Nanobody variants against a bulb-type lectin domain-containing protein

The target is a bulb-type lectin domain-containing protein from Gobiidae.

Target sequence: MRALQSHSRPTLTLTCALCRTMSRTSISTNQELRCGEFIESLNGEYYAIMQHDSNMVVYKRDHGPVWATGTNQCSGTRLVVQSDGDLVLFDSEKSVVWHSCSHVEPLSSTMRLTMCNNGELCLDNDGDTIWSSRANVEEKKK

Starting nanobody, numbered sequentially along the chain: QVQLQESGGGLVQAGGSLRLSCAASGSVSSIEEGGWYRQAPGKQREFVAISPGTIQLYAGSVKGRFTISRDNAKNTVYLQMNSLEPEDTAVYYCNVYVDNKLYWGQGTQVTVSA

All structures, and all judgments of whether a change strengthens, weakens or preserves binding, are computed rather than measured.

(1) The first variant changes nanobody threonine 54 to leucine, isoleucine 55 to leucine, leucine 57 to proline and tyrosine 58 to tryptophan, all in CDR2, and its predicted affinity falls sharply. Originally, Ile55 and Leu57 cover target Phe38, Tyr47 and Tyr59, and Tyr58 forms a main-chain hydrogen bond with target His63. The variant cannot be placed reliably, perhaps because proline distorts this stretch. The starting design remains the current lead.

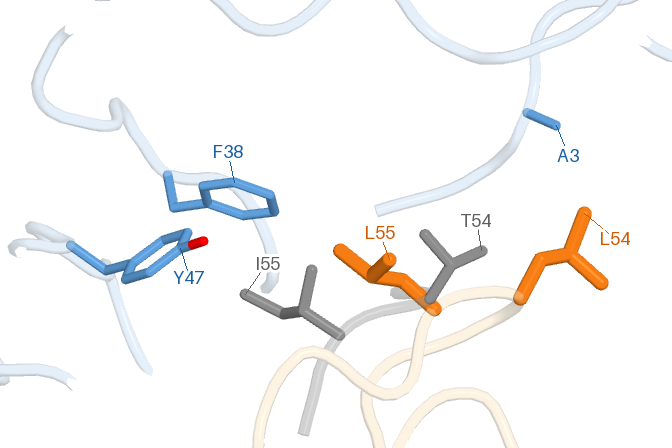
Isoleucine 55 to leucine and threonine 54 to leucine, overlaid on the earlier pose, with old side chains gray, new ones orange and target Ala3, Phe38 and Tyr47 blue. Only one of the repeated predictions is pictured each time, with dashes for its possible hydrogen bonds; the text follows the consensus of the predictions, so the two can differ.

(2) Changing isoleucine 55 to leucine and, in CDR3, valine 98 to alanine and leucine 102 to aspartate is expected to give much less avid binding. The nanobody shifts, although Leu55 keeps its aromatic partners and position 98 still lacks a lasting contact. Asp102 loses leucine's contacts with target His52 and Asp53, possibly through repulsion between the carboxylates.

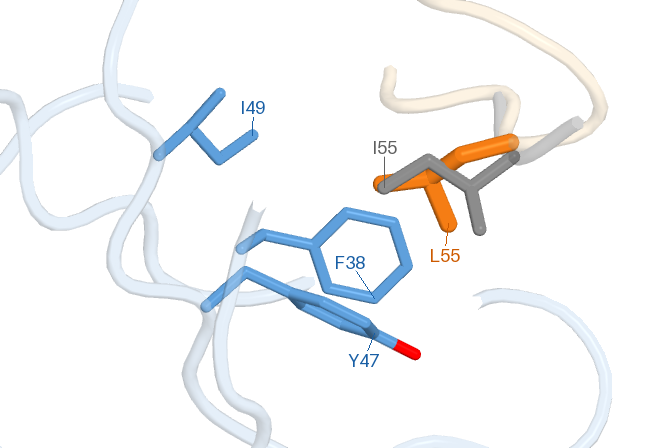
Isoleucine 55 to leucine near target Phe38, Tyr47 and Ile49, with the old binder overlaid on the new pose.

(3) The variant with glycine 53 to arginine in CDR2, leucine 57 to phenylalanine and leucine 102 to phenylalanine looks, as modelled, like a far worse binder. The leucines had rested against target Tyr47, Tyr59, His52 and Asp53. Every change adds bulk, so crowding is plausible, but no dependable pose is available to show it.

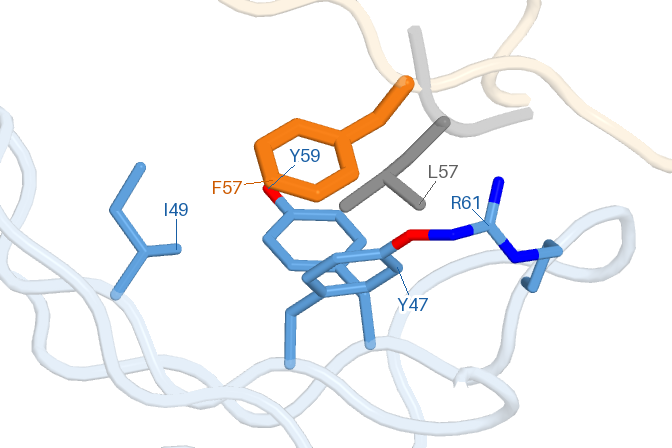
Leucine 57 to phenylalanine beside target Tyr47, Ile49, Tyr59 and Arg61.

(4) If glutamate 32 to leucine in CDR1, isoleucine 55 to leucine, tyrosine 97 to phenylalanine in CDR3 and leucine 102 to serine are introduced, the prediction is severe impairment. Leu55 and Phe97 keep their predecessors' contacts in a displaced pose, and Leu32 finds no stable partner. Ser102 leaves target Asp53 and only grazes target His52, suggesting that it is too small to replace leucine.

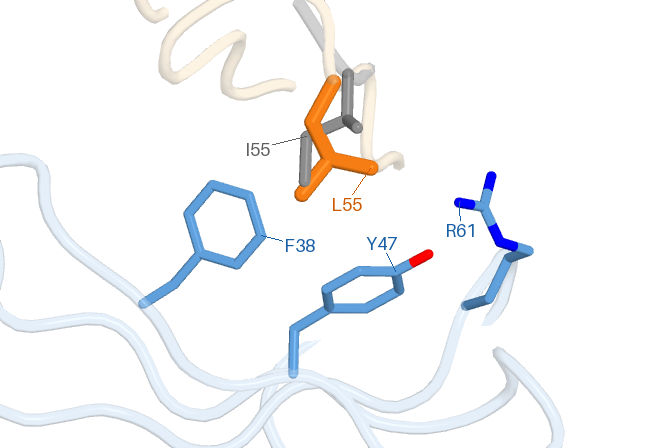
Isoleucine 55 to leucine with target Phe38, Tyr47 and Arg61.

(5) With glycine 53 to serine, glutamine 56 to aspartate and leucine 102 to serine, predicted affinity decreases greatly. Ser53 gains a hydrogen bond to the target Gly36 backbone, but Ser102 disengages and Asp56 loses a faint contact with target Arg61. The nanobody moves, and its Glu33 bonds to the target His52 backbone while approaching target Asp53. Lost packing and neighbouring negative charges may outweigh the new bonds.

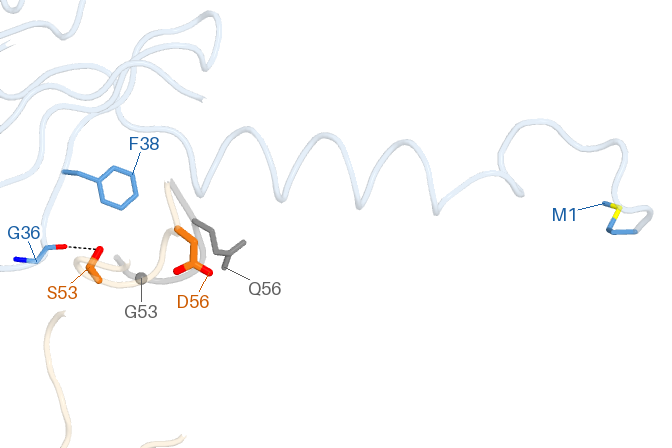
Glycine 53 to serine and glutamine 56 to aspartate with target Met1, Gly36 and Phe38.

(6) The variant with proline 52 to valine, glycine 53 to serine, threonine 54 to arginine and isoleucine 55 to leucine is predicted to bind far more avidly. Where Thr54 had no lasting partner, the long, cationic Arg54 reaches the target, lying against Phe38, hydrogen-bonding to Ser23 and forming a salt bridge with Glu40. Val52 adds contact with target Gly36, and Leu55 with target Ile49. Nanobody Glu33 gains target Gln51 and the His52 backbone, while Leu102 leaves that histidine. Fuller coverage by CDR2 probably explains the gain, although no change is isolated. This variant becomes the current lead.

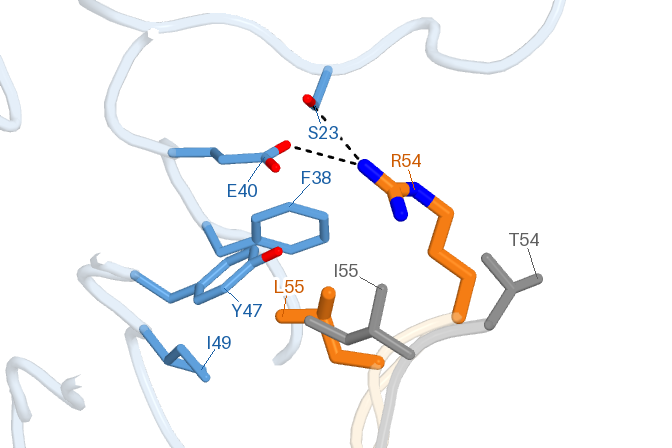
Isoleucine 55 to leucine and threonine 54 to arginine among target Ser23, Phe38, Glu40, Tyr47 and Ile49.

(7) Combining glutamate 33 to threonine, valine 52 to alanine, arginine 54 to threonine and tyrosine 97 to histidine yields what looks computationally like a much worse binder. Its placement is uncertain. All the new side chains are smaller and may fall short of the former target partners, including His52, Ile49, Phe38 and Glu40.

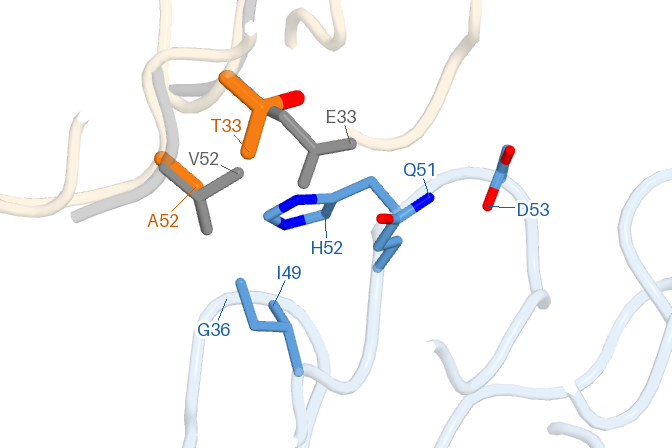
Glutamate 33 to threonine and valine 52 to alanine, overlaid on the earlier pose, near target Gly36, Ile49, Gln51 and His52.

(8) If leucine 55 to tyrosine, leucine 57 to proline, tyrosine 58 to tryptophan and tyrosine 97 to glycine are introduced, the computed verdict is major impairment. No trustworthy complex emerges. Glycine removes the ring that met target His52, and proline may disturb both the packing against target Tyr47 and Tyr59 and the adjacent backbone pairing.

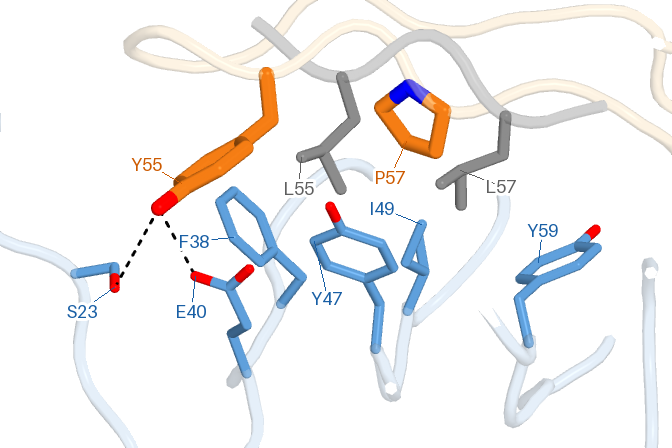
Leucine 55 to tyrosine and leucine 57 to proline with target Phe38, Tyr47, Ile49 and Tyr59.

(9) For glutamate 33 to proline, leucine 55 to phenylalanine and tyrosine 97 to phenylalanine, modelled affinity drops steeply. The binding geometry is unresolved. Proline cannot reproduce the side-chain hydrogen bonding available to Glu33 beside target His52, and it may constrain CDR1, but the phenylalanines' contributions cannot be separated out.

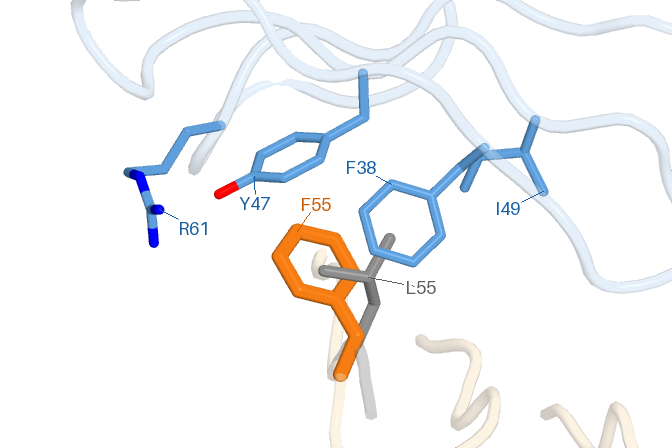
Leucine 55 to phenylalanine, overlaid on the earlier pose, beside target Phe38, Tyr47, Ile49 and Arg61.

(10) The variant with glutamate 32 to aspartate, alanine 59 to glutamine in CDR2 and leucine 102 to tyrosine is expected to bind much less avidly than the current lead. Much as before, Asp32 brushes target His52, Gln59 skims target Asp62 and His63, and Tyr102 rests on target Asp53. These nearly unchanged contacts do not explain the loss.

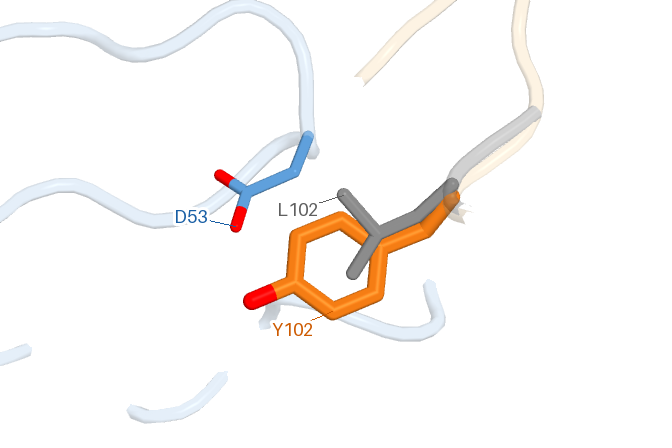
Leucine 102 to tyrosine beside target Asp53, with the old binder overlaid on the new pose.

(11) With valine 52 to proline, serine 53 to glycine and arginine 54 to valine, the modelled nanobody looks like a far poorer binder. Val54 loses arginine's contacts with target Ser23, Phe38 and Glu40, and Pro52 scarcely reaches target Ile49. Leu55, though retained, also loses that isoleucine, suggesting that its fit depends on the preceding loop residues.

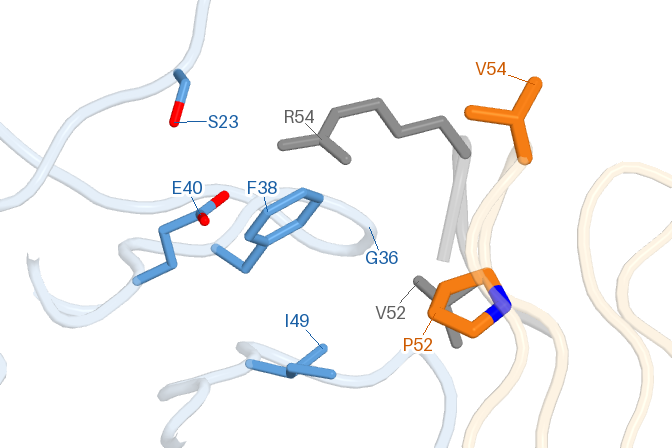
Arginine 54 to valine and valine 52 to proline with target Ser23, Gly36, Phe38, Glu40 and Ile49.

(12) If serine 53 to threonine, arginine 54 to serine, leucine 57 to tyrosine and leucine 102 to phenylalanine are introduced, binding is predicted to suffer badly. No credible pose results. Serine lacks the reach and charge that arginine offered target Glu40, and Tyr57 may be too bulky beside target Tyr47 and Tyr59.

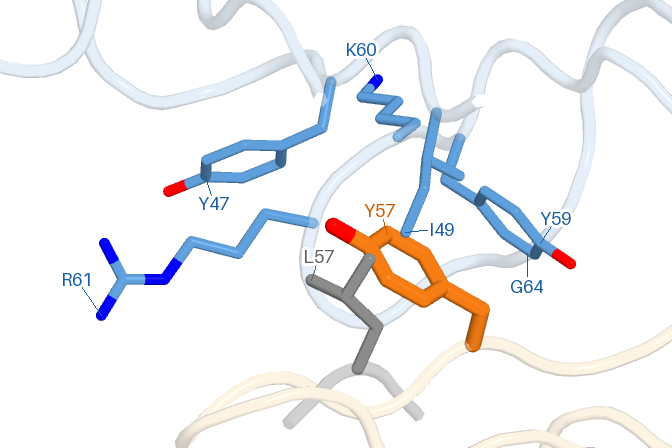
Leucine 57 to tyrosine among target Tyr47, Ile49, Tyr59 and Arg61.

(13) With isoleucine 50 to arginine in CDR2, leucine 55 to phenylalanine, tyrosine 58 to threonine and tyrosine 97 to threonine, predicted affinity is roughly maintained. Arg50 trades target Tyr59 for target Gln51 and a salt bridge with target Asp53. Phe55 keeps leucine's hydrophobic partners, and Thr97 meets target His52 and Asp53. However, the hydrogen bonds from position 58 to target His63 and from Arg54 to target Ser23 disappear, and Glu33 nears the like-charged target Asp53. Gains and losses apparently cancel, and the current lead is kept.

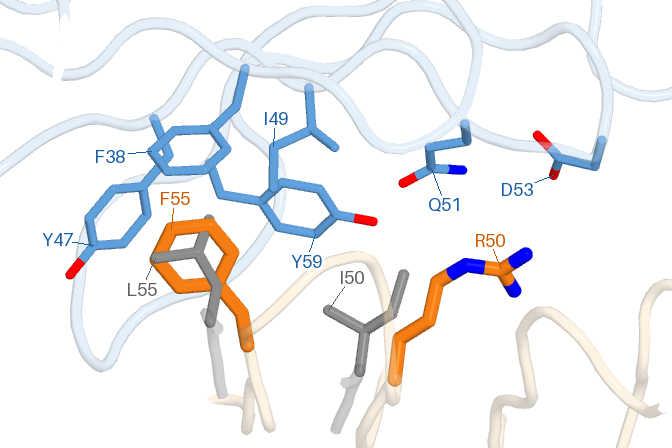
Leucine 55 to phenylalanine and isoleucine 50 to arginine with target Phe38, Tyr47, Ile49, Gln51, Asp53 and Tyr59.

(14) The variant with isoleucine 50 to phenylalanine, leucine 55 to valine, tyrosine 58 to phenylalanine and leucine 102 to phenylalanine is predicted to bind far less avidly. Phe50 adds target Gln51, Phe102 adds target His52, and Phe58 preserves the backbone bond. Yet the shorter Val55 misses target Ile49, Arg54 exchanges target Ser23 and Glu40 for the target Thr21 backbone, and Glu33 approaches target Asp53. Extra aromatic packing seems insufficient to compensate.

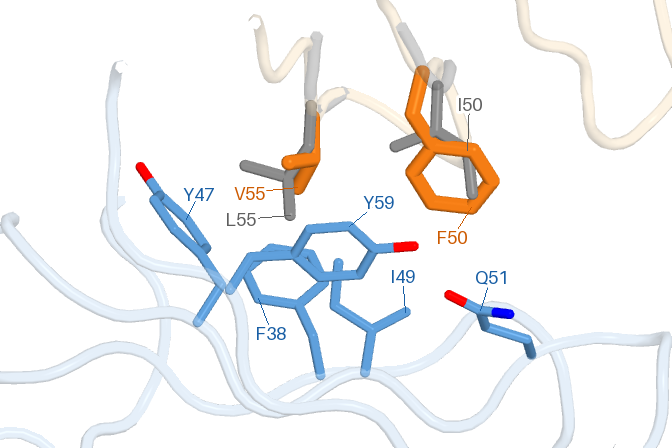
Leucine 55 to valine and isoleucine 50 to phenylalanine with target Phe38, Tyr47, Ile49, Gln51 and Tyr59.

(15) Changing valine 52 to proline, serine 53 to glycine and leucine 102 to glutamine gives what looks like a much weaker binder in the predictions. CDR2 withdraws from target Gly36, and Gln102 from target Asp53. Arg54 loses target Ser23, and Glu33 loses target Gln51 and the His52 backbone. Arginine at position 54 therefore appears to need suitable residues elsewhere.

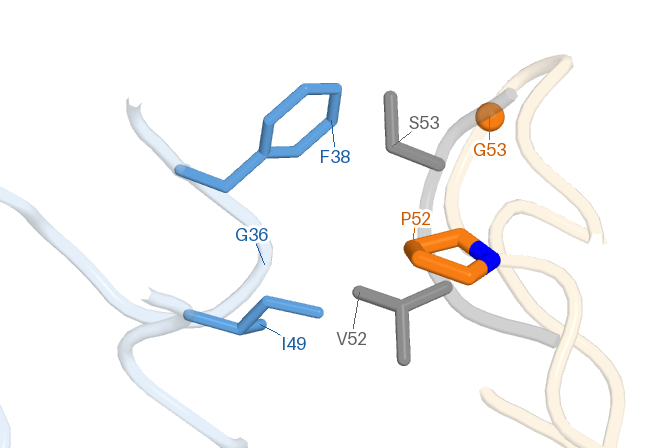
Valine 52 to proline and serine 53 to glycine beside target Gly36, Phe38 and Ile49.

(16) If glutamate 33 to glutamine, serine 53 to aspartate, leucine 55 to aspartate and tyrosine 58 to phenylalanine are introduced, the expected result is a large impairment. The nanobody has no well-defined position on the target. One plausible cause is Asp55, since a carboxylate would be costly to bury where leucine covered target Phe38, Tyr47 and Ile49.

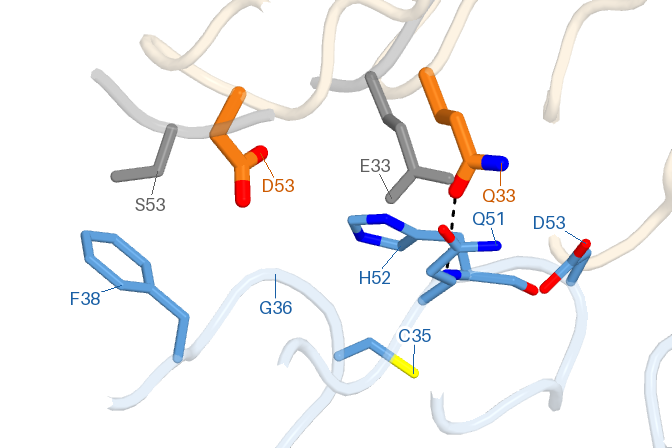
Glutamate 33 to glutamine and serine 53 to aspartate with target Gly36, Phe38, Gln51, His52 and Asp53.

(17) For valine 52 to serine, arginine 54 to histidine and tyrosine 58 to asparagine, computed affinity decreases sharply. Asn58 retains the main-chain bond to target His63. Ser52 only brushes target Gly36 and Ile49, and His54 keeps none of arginine's contacts, so the loss probably arises at these two positions.

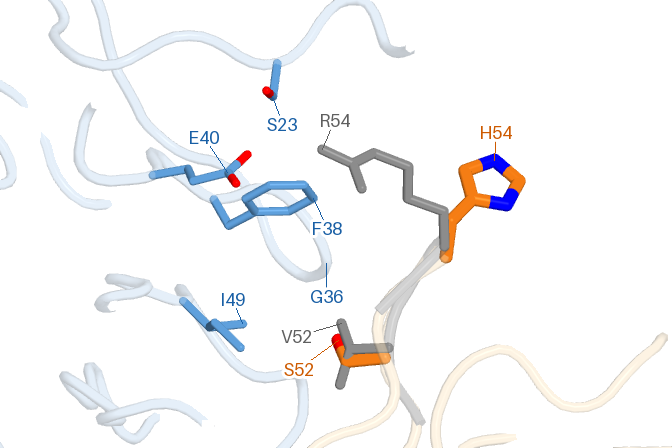
Arginine 54 to histidine and valine 52 to serine with target Ser23, Gly36, Phe38, Glu40 and Ile49.

(18) The variant with glutamate 32 to leucine, glutamate 33 to glutamine and tyrosine 97 to phenylalanine is expected to bind more avidly than the current lead. Leu32 settles against target His52, which Glu32 only grazed. Gln33 keeps the hydrogen bond to that histidine's backbone, though not the side-chain bond or the contact with target Gln51, and Phe97 preserves tyrosine's packing. Ser53 now bonds to the target Gly36 backbone as Val52 leaves that glycine. Better enclosure of target His52 and less negative charge near target Asp53 may both contribute. This variant becomes the current lead.

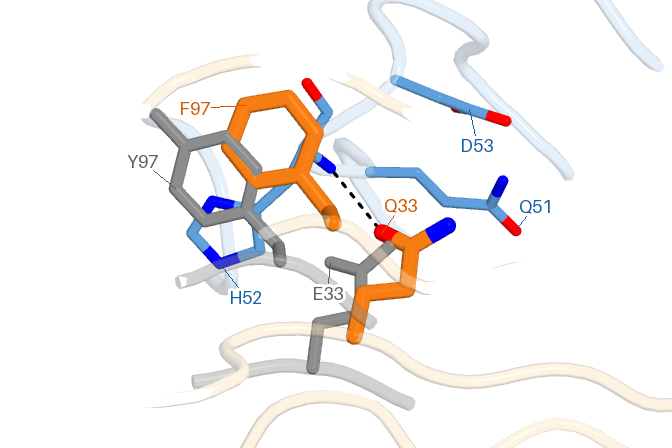
Glutamate 33 to glutamine and tyrosine 97 to phenylalanine beside target Gln51, His52 and Asp53.

The best design overall is variant 18, which also carries the changes of variant 6. Its interface is modelled with confidence, and it is predicted to bind far better than the starting nanobody.

Final sequence: QVQLQESGGGLVQAGGSLRLSCAASGSVSSILQGGWYRQAPGKQREFVAISVSRLQLYAGSVKGRFTISRDNAKNTVYLQMNSLEPEDTAVYYCNVFVDNKLYWGQGTQVTVSA

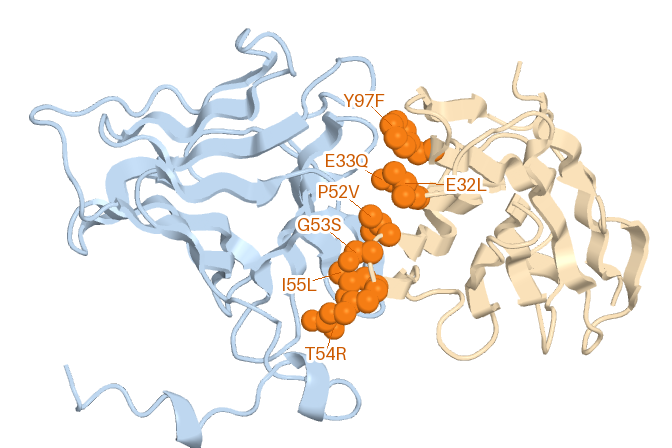
The final complex, with the target pale blue, the nanobody pale orange and side chains that differ from the start as orange spheres.

The predictions favor a CDR2 that covers the hydrophobic strand surface formed by target Phe38, Tyr47, Ile49 and Tyr59. Nanobody Ile50, Val52, Leu55 and Leu57 do this with framework Phe47, although Arg50 and Phe55 are tolerated in one combination. The favored loop pairs Val52 with a small hydrogen-bonding serine at 53 and a long, positive arginine at 54. Nanobody Tyr58 and Gly60 bond to the target backbone around His63, so main-chain geometry probably matters most there.

Around target His52 and Asp53, the predictions favor uncharged nanobody residues: leucine at 32, a hydrogen-bonding glutamine at 33, phenylalanine at 97 and leucine at 102. Because changes always come in groups, these preferences are inferences. With that caution, the predictions favor avoiding proline at 33 or 57, larger rings at 57, valine or aspartate at 55, shorter replacements for Arg54, a return to Pro52 and Gly53, and the polar, acidic or aromatic replacements tried for Leu102.